# A nanobody against a DUF2612 domain-containing protein

The chemical problem at this site was its mixed character. The target, a DUF2612 domain-containing protein from Enterobacteriaceae, presented helices, loops and strands, with aromatic side chains set among charged ones. A binder had to cover the greasy parts without depriving polar groups of partners. All structures and binding outcomes here were computed rather than measured.

Target sequence: MRILRSQVFRSALEQYPAQKDDIAAMLSFLSRIEIKTSSDLTALFPYASTDECGITQIGFAGSFAGGNLIFTGRFNYPGQFVIADDILPAKS

Starting nanobody: EVQLVESGGGLVQPGGSLRLSCAASGVTGEIIAMGWFRQAPGKGREFVATHISTRSIDRTNYADSVKGRFTISRDNAGNSVYLQMNSLRAEDTAVYYCLFGIPSSSSYPYVKFYWGQGTQVTVSS

Computed backbone of the complex, before any changes:
């Protein structure tokens, strides 16, 4: 799926260098996988949630103690794109 | 704890072939994503191949630089992933890392990425 505002990922690599490999993996999965429906998204990310404004949150983390990150964005399944809003630390 | 062990790396001549394996142990959840990344000296990790397998998705994806030469596959039990590398070139020289994506069942609603320690592939004339 096409990622609009992909500079969000570049900024996250600079801001969270300890998780750089996990950020790269997340970018690769979102950009290279056809996510045709919201059911496909939850099959990949079972705990993904979408709020009443249409903003989807997806948590991801590495296997080491680098802390969890949350990707936020707006998915357009008919258009096959996602608008990246931010990557933020998860609350502990 | 989930542990990933890569194997099958080595030294090979240009045009040669290698088969990488990655075995997971300690998996208690569904593995939804398996993949290979590689890292050449002085560079970041770059995507090579993925296999995404869920109830509704069964997809493989390759980097353009390896398409037609590399094939990702998975065993029937789903705990191992393989990378068949054919027609190897000098630019394929890198440490190859396997990646598993596993949904967490903990109090943190996220997908956890597990990385192996890497296996060296050297393509040299």
């Amino acid at each position: 799926m096409r990622i609009l505002r992909s500079q969000v990922f570049r900024s996250a690599l600079e801001q969270y260098p300890a998780q750089k490999d996990d950020i790269a993996a997340m970018l690769s999965f979102l950009s290279r996988i056809e996510i045709k429906t919201s059911s496909d998204l939850t099959a990949l990310f079972p705990y993904a949630s979408t709020d009443e404004c249409g903003i989807t949150q997806i948590g991801f983390a590495g296997s080491f103690a680098g802390g969890n990150l949350i990707f936020t964005g707006r998915f357009n399944y008919p258009g096959q794109f996602v608008i990246a809003d931010d990557i933020l630390p998860a609350k502990s | 704890e989930v542990q990933l062990v890569e194997s099958g790396g080595g030294l090979v001549q240009p045009g040669g072939s290698l088969r990488l394996s990655c075995a997971a142990s300690g998996v208690t959840g569904e593995i939804i994503a398996m993949g290979w990344f590689r890292q050449a000296p002085g560079k970041g990790r770059e995507f090579v191949a993925t296999h995404i397998s869920t109830r509704s998705i069964d997809r493989t994806n390759y980097a353009d630089s390896v398409k037609g030469r590399f094939t990702i596959s998975r065993d029937n039990a789903g705990n191992s992933v393989y990378l068949q590398m054919n027609s190897l070139r000098a630019e394929d020289t890198a440490v190859y890392y396997c990646l598993f994506g596993i949904p967490s069942s903990s109090s943190y609603p996220y997908v956890k990425f597990y990385w192996g320690q890497g296996t060296q592939v050297t393509v040299s004339s």

Numbering runs sequentially along each chain, not by an antibody scheme. Swaps are always in the binder, and each variant was compared with the parent, the best design up to that point.

In the starting model, the binder's CDR3 paired backbone to backbone with target G59, A61 and S63. CDR2 lay against target D40, A43 and L44, and the framework covered the helix running through target D21 and A25.

## Variant 1

With T54→R + S107→G + Y108→G, the nanobody was predicted to bind more tightly, and this became the parent. In CDR2, arginine rested on target A43 as threonine had. In CDR3, neither glycine made a steady contact, but S107 had made none either, and Y108 had only grazed target K91. The contacts did not explain the gain.

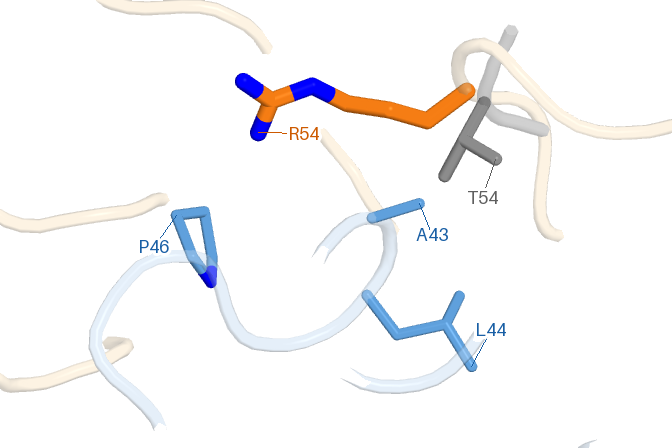
T54→R beside target A43, L44 and P46, with the old side chain gray, the new one orange and target residues blue. The close-ups each come from a single predicted structure, whose polar contacts are dashed; the text goes by what most predictions agree on, which may be fewer bonds.

## Variant 2

According to the model, G108→I + P109→L + K112→V probably left recognition of the target intact, and the parent stayed. All three lay in CDR3. I108 brushed target N68, leucine took over proline's contact with target Y47, and V112 settled against target S63, where lysine had skimmed A61 and G62. Binder Y110 also picked up target F60. The added hydrophobic contact brought no net return.

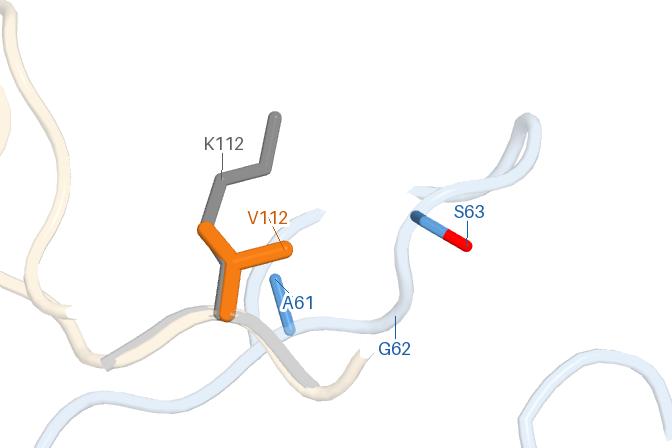
K112→V near target A61, G62 and S63.

## Variant 3

The computed effect of S104→L + Y114→D was strongly unfavorable for binding. In the parent's CDR3, S104 had lightly touched target Y47 and Y114 had leaned on target S63. The variant could not be placed reliably, so its contacts were unknown. Trading an aromatic ring for a carboxylate at an already acidic site may have been costly, though the bulkier leucine could also have been responsible.

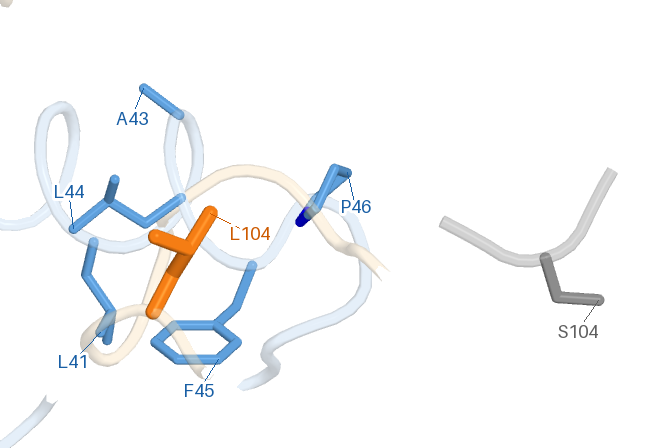
S104→L near target L44, F45 and P46, with the variant laid onto the earlier design's pose.

## Variant 4

With L99→A + G108→L in place, the binder fell far short of the parent in the prediction. Again the model found no trustworthy binding arrangement. L99, at the base of CDR3, had lain against target F29, while G108 had no steady partner. Since isoleucine at 108 had been tolerated in variant 2, I suspected the lost bulk at 99, which could have left a hollow beside the target's ring.

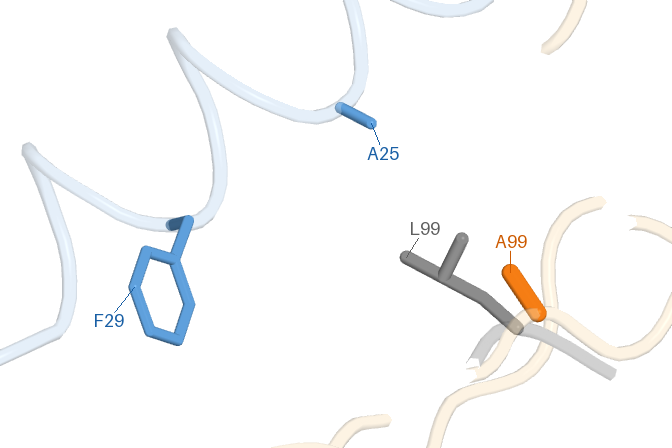
L99→A beside target A25 and F29.

## Variant 5

Relative to the parent, R55→V + V111→L + Y114→L weakened the predicted association. In CDR3, leucine at 111 kept valine's contact with target F45 and its backbone hydrogen bonds to target G59 and A61. The other swaps gave up contact: V55 in CDR2 no longer reached target A43, and L114 only grazed target S63. New contacts from binder I32 to target P46 and binder T50 to target F29 evidently did not compensate.

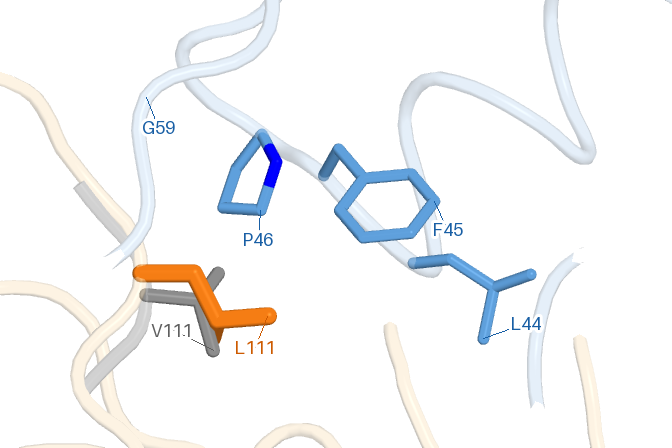
V111→L among target L44, F45, P46 and G59.

## Variant 6

A33→Q + V111→M gave tighter predicted binding, and both swaps were carried forward. In CDR1, glutamine met target F29 as alanine had. Methionine preserved the contact with target F45 and both backbone links to the strand. Longer, flexible side chains may have filled the space against these rings better, but the partners were unchanged and neither swap could be credited alone.

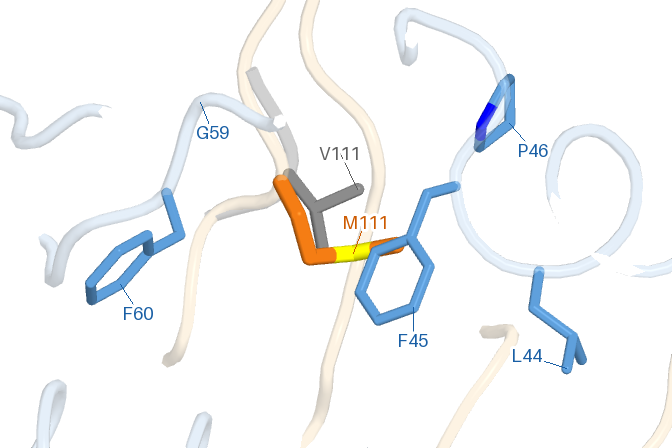
V111→M near target F45, G59 and F60.

## Variant 7

In the model, R54→G + L99→M + F113→I probably impaired recognition. Binder F113, in CDR3, had spanned target D22, A25, M26, F29 and F60. Isoleucine kept the backbone hydrogen bonds but lost M26 and F29, and M99 shifted from target F29 to A25. Glycine at 54 gave up arginine's hydrogen bond to the target A43 backbone. Thinner coverage of the hydrophobic patch and that missing bond could both have contributed.

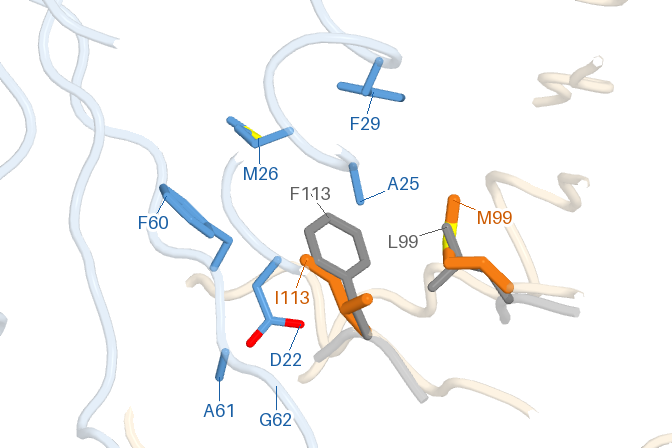
F113→I + L99→M against target D22, A25, M26, F29 and F60.

## Variant 8

The predicted effect of S56→Y + M111→I + K112→T was favorable, and this variant became the parent. In CDR2, S56 had had no steady partner. Tyrosine lay against target D40 and A43 and hydrogen-bonded to D40 and to the backbone of S39 and D40, a good use of a ring with a polar tip. Isoleucine, whose β-branching suits a strand, kept the backbone pairing and reached target F29 and F60 as well as F45. T112, like lysine, remained marginal.

Binder R54 now hydrogen-bonded to the target L44 backbone, while binder Q33 lost target F29. Positions 56 and 111 both looked like plausible sources of the gain.

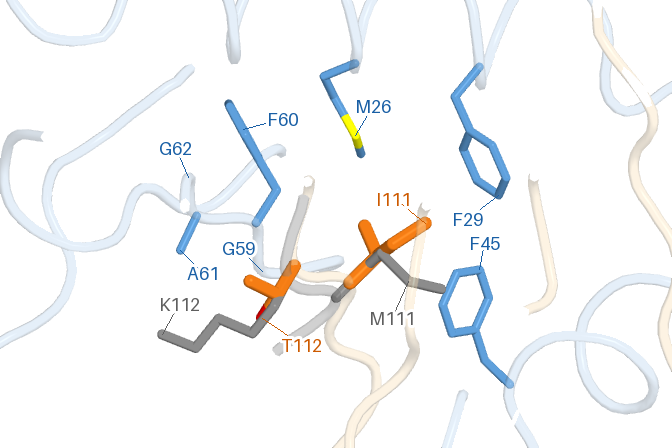
M111→I + K112→T near target F29, F45, F60, A61 and G62.

## Variant 9

Carrying I32→V + P109→F, the binder greatly underperformed the parent in the calculation. In CDR1, I32 had touched target F29 and F45, whereas the shorter valine only brushed target L44. Phenylalanine at 109 kept proline's contacts with target Y47 and A48 and the backbone bond to G59, but lost F45. Both swaps thus withdrew from target F45, which may explain the size of the drop.

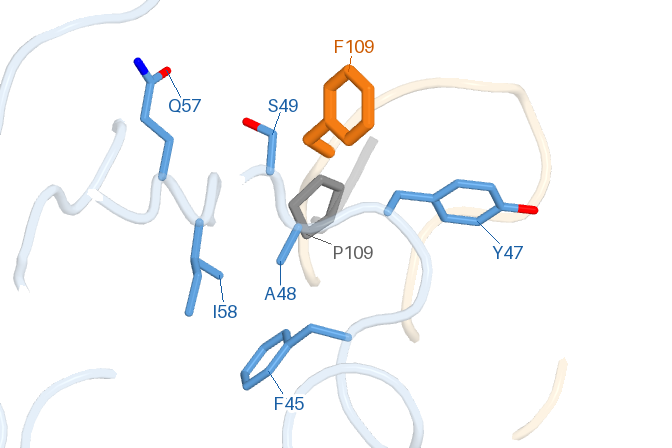
P109→F beside target F45, Y47 and A48.

## Variant 10

Compared with the parent, R54→S + S106→H + I111→L sharply weakened the modelled association. Serine lost arginine's hydrogen bond to target L44 and its contacts with L44 and P46. H106, in CDR3, found no steady partner, though serine had only skimmed target Y47. Leucine held the strand pairing and target F45 but let go of F29 and F60. As leucine and isoleucine are isomers, that difference suggested that shape mattered at 111.

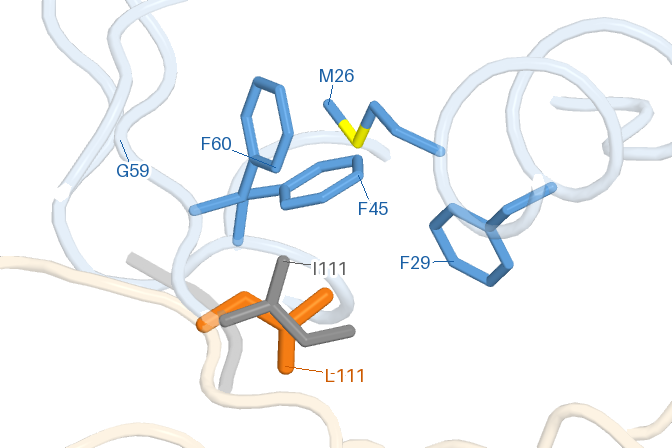
I111→L among target F29, F45, G59 and F60.

## Variant 11

With I52→Y + R54→L + Y110→T, the nanobody was expected to bind about as tightly as the parent, which was retained. In CDR2, Y52 kept target F29 and I33, added L44 and hydrogen-bonded to the E34 backbone. L54 lost arginine's hydrogen bond but rested on target D40 and L44, and binder R55 gained a salt bridge to D40.

In CDR3, Y110 had covered target G59 through A61 and hydrogen-bonded to N68. Threonine instead met target F45, Y47, I58 and G59, hydrogen-bonding to the G59 backbone. Gains and losses apparently balanced, so neither R54 nor Y110 seemed indispensable.

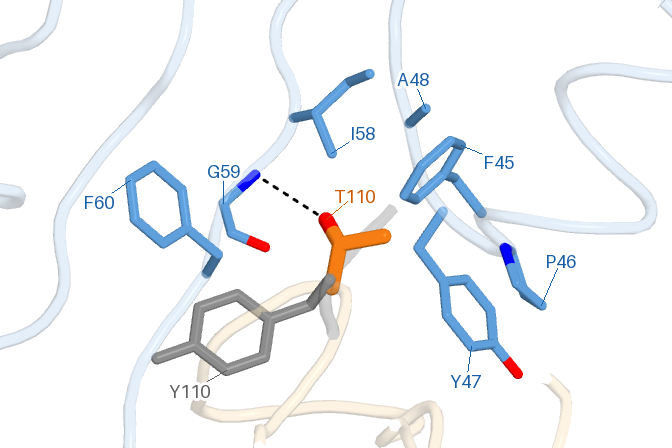
Y110→T near target F45, Y47, I58 and G59.

## Variant 12

By the model's account, I52→P + Y110→I + Y114→S probably hurt recognition. Proline lost target F29 and I33, and serine lost target S63. I110 touched only target G59, with neither tyrosine's hydrogen bond to N68 nor the backbone bonds seen with threonine. Binder R54 also let go of target L44. Unlike in variant 11, the swapped residues found no replacement partners, which likely accounted for the decline.

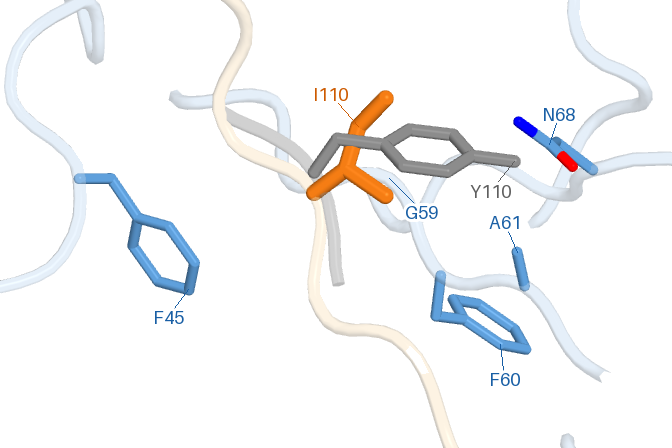
Y110→I near target G59, F60, A61 and N68.

## Variant 13

R55→L + I111→V + F113→L had a strongly unfavorable predicted effect. Leucine at 55 still rested on target A43. Valine, however, lost target F29, F45 and F60, while L113 kept D22 but lost A25, M26 and F60. Both CDR3 residues retained their backbone hydrogen bonds, suggesting that strand pairing was insufficient without side chains filling the space beside it.

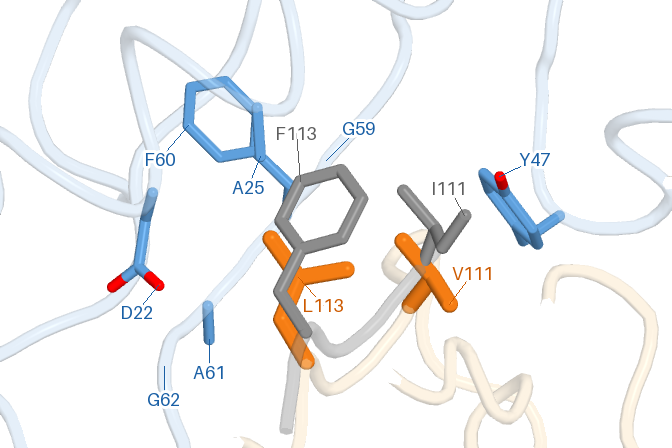
F113→L + I111→V near target D22, A25, F60 and A61.

## Variant 14

With R54→F + P109→A + F113→Y installed, the binder did far worse than the parent in the model. The pose shifted, leaving F54 and A109 without steady contacts. Y113 touched only target F29, and the backbone pairing at both 109 and 113 was gone. The added hydroxyl may have been hard to bury in phenylalanine's largely nonpolar niche, but any of the swaps could have driven the movement.

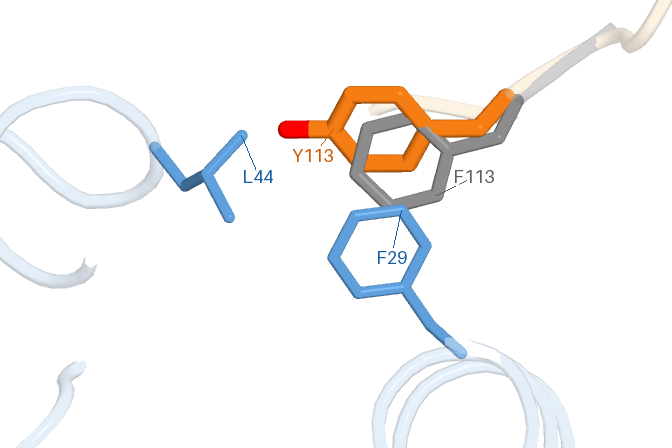
F113→Y near target F29 and L44, with the old binder laid onto the new pose.

## Variant 15

Against the parent, R54→E + I57→P + S105→N loosened the predicted association. Glutamate left target L44 and P46 for target E34, hydrogen-bonding to its backbone but bringing like charges together. P57 lost target D40 and L44, and neighboring binder Y56 lost its hydrogen bonds, perhaps because proline reshaped CDR2. In CDR3, N105 engaged target Y47 more fully than serine had, evidently too little to compensate.

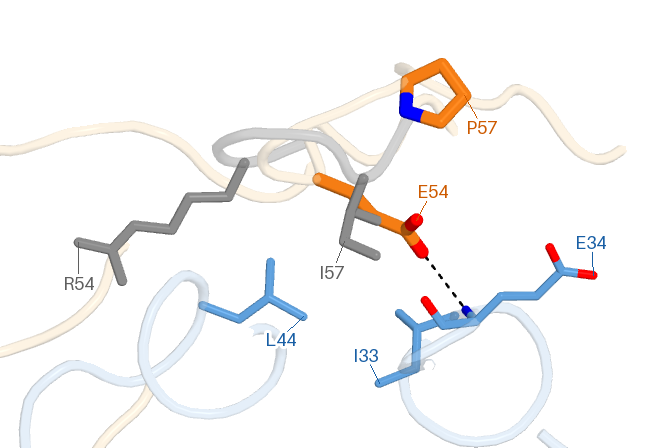
R54→E + I57→P near target I33, E34 and L44, with the old binder laid onto the new pose.

## Variant 16

R54→G + Y56→F + P103→M made predicted binding much looser. Phenylalanine still lay on target D40 but, lacking the hydroxyl, made none of tyrosine's hydrogen bonds. Glycine lost arginine's hold on target L44 and P46. In CDR3, M103 reached target P46 and Y47, where proline had only grazed F45. That gain seemed small beside the loss of these CDR2 anchors.

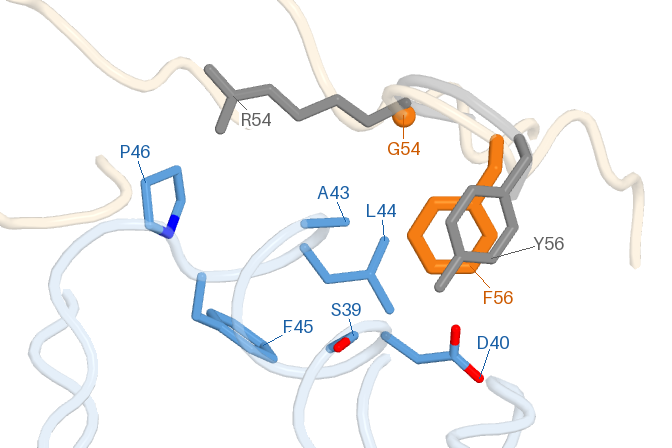
Y56→F + R54→G near target S39, D40, A43, L44 and P46.

## The resulting design

The best design was variant 8, which differed from the start by A33→Q + T54→R + S56→Y + S107→G + Y108→G + V111→I + K112→T. It was predicted to bind far better than the starting nanobody, with a confidently modelled interface.

Final sequence: EVQLVESGGGLVQPGGSLRLSCAASGVTGEIIQMGWFRQAPGKGREFVATHISRRYIDRTNYADSVKGRFTISRDNAGNSVYLQMNSLRAEDTAVYYCLFGIPSSSGGPYITFYWGQGTQVTVSS

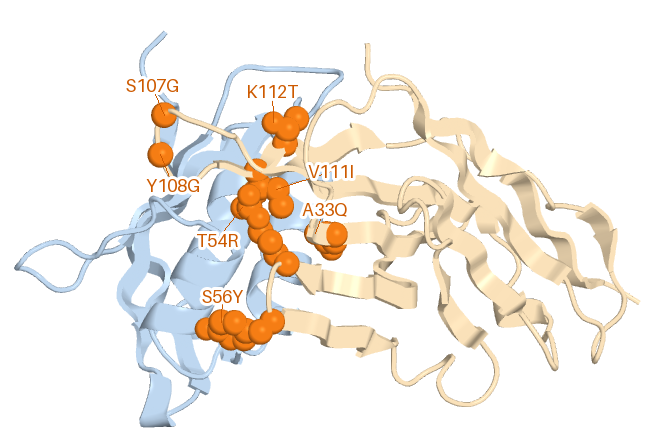
The final complex, with the target pale blue, the binder pale orange and side chains that differ from the start as orange spheres.

## What this target wants from a binder

Swaps always came in groups, so preferences at single positions remain inferences. The predictions favored a CDR3 that paired with target G59, A61 and S63 while filling the adjacent hydrophobic patch. Isoleucine at binder 111 reached target F29, F45 and F60, more than valine, leucine or methionine did. Phenylalanine at 113 covered target A25, M26 and F60, and binder I32, L99 and P109 supplied further nonpolar contact. Every variant that replaced F113 or Y114 fared worse.

In CDR2, the predictions favored side chains able both to pack and to hydrogen-bond: tyrosine at 56 against target S39 and D40, and arginine at 54 against the target L44 backbone. Leucine at 54 and threonine at 110 were tolerated together in a variant with new contacts, including those of Y52. The binder's R45 and R59 formed salt bridges to target D21 and E34, and W115 hydrogen-bonded to target D22, though none of these was varied.

The predictions argued against shrinking binder 32, 99, 111 or 113, adding a hydroxyl at 113 or removing the one at 56, putting proline at 52 or 57, and placing acidic side chains at 54 or 114.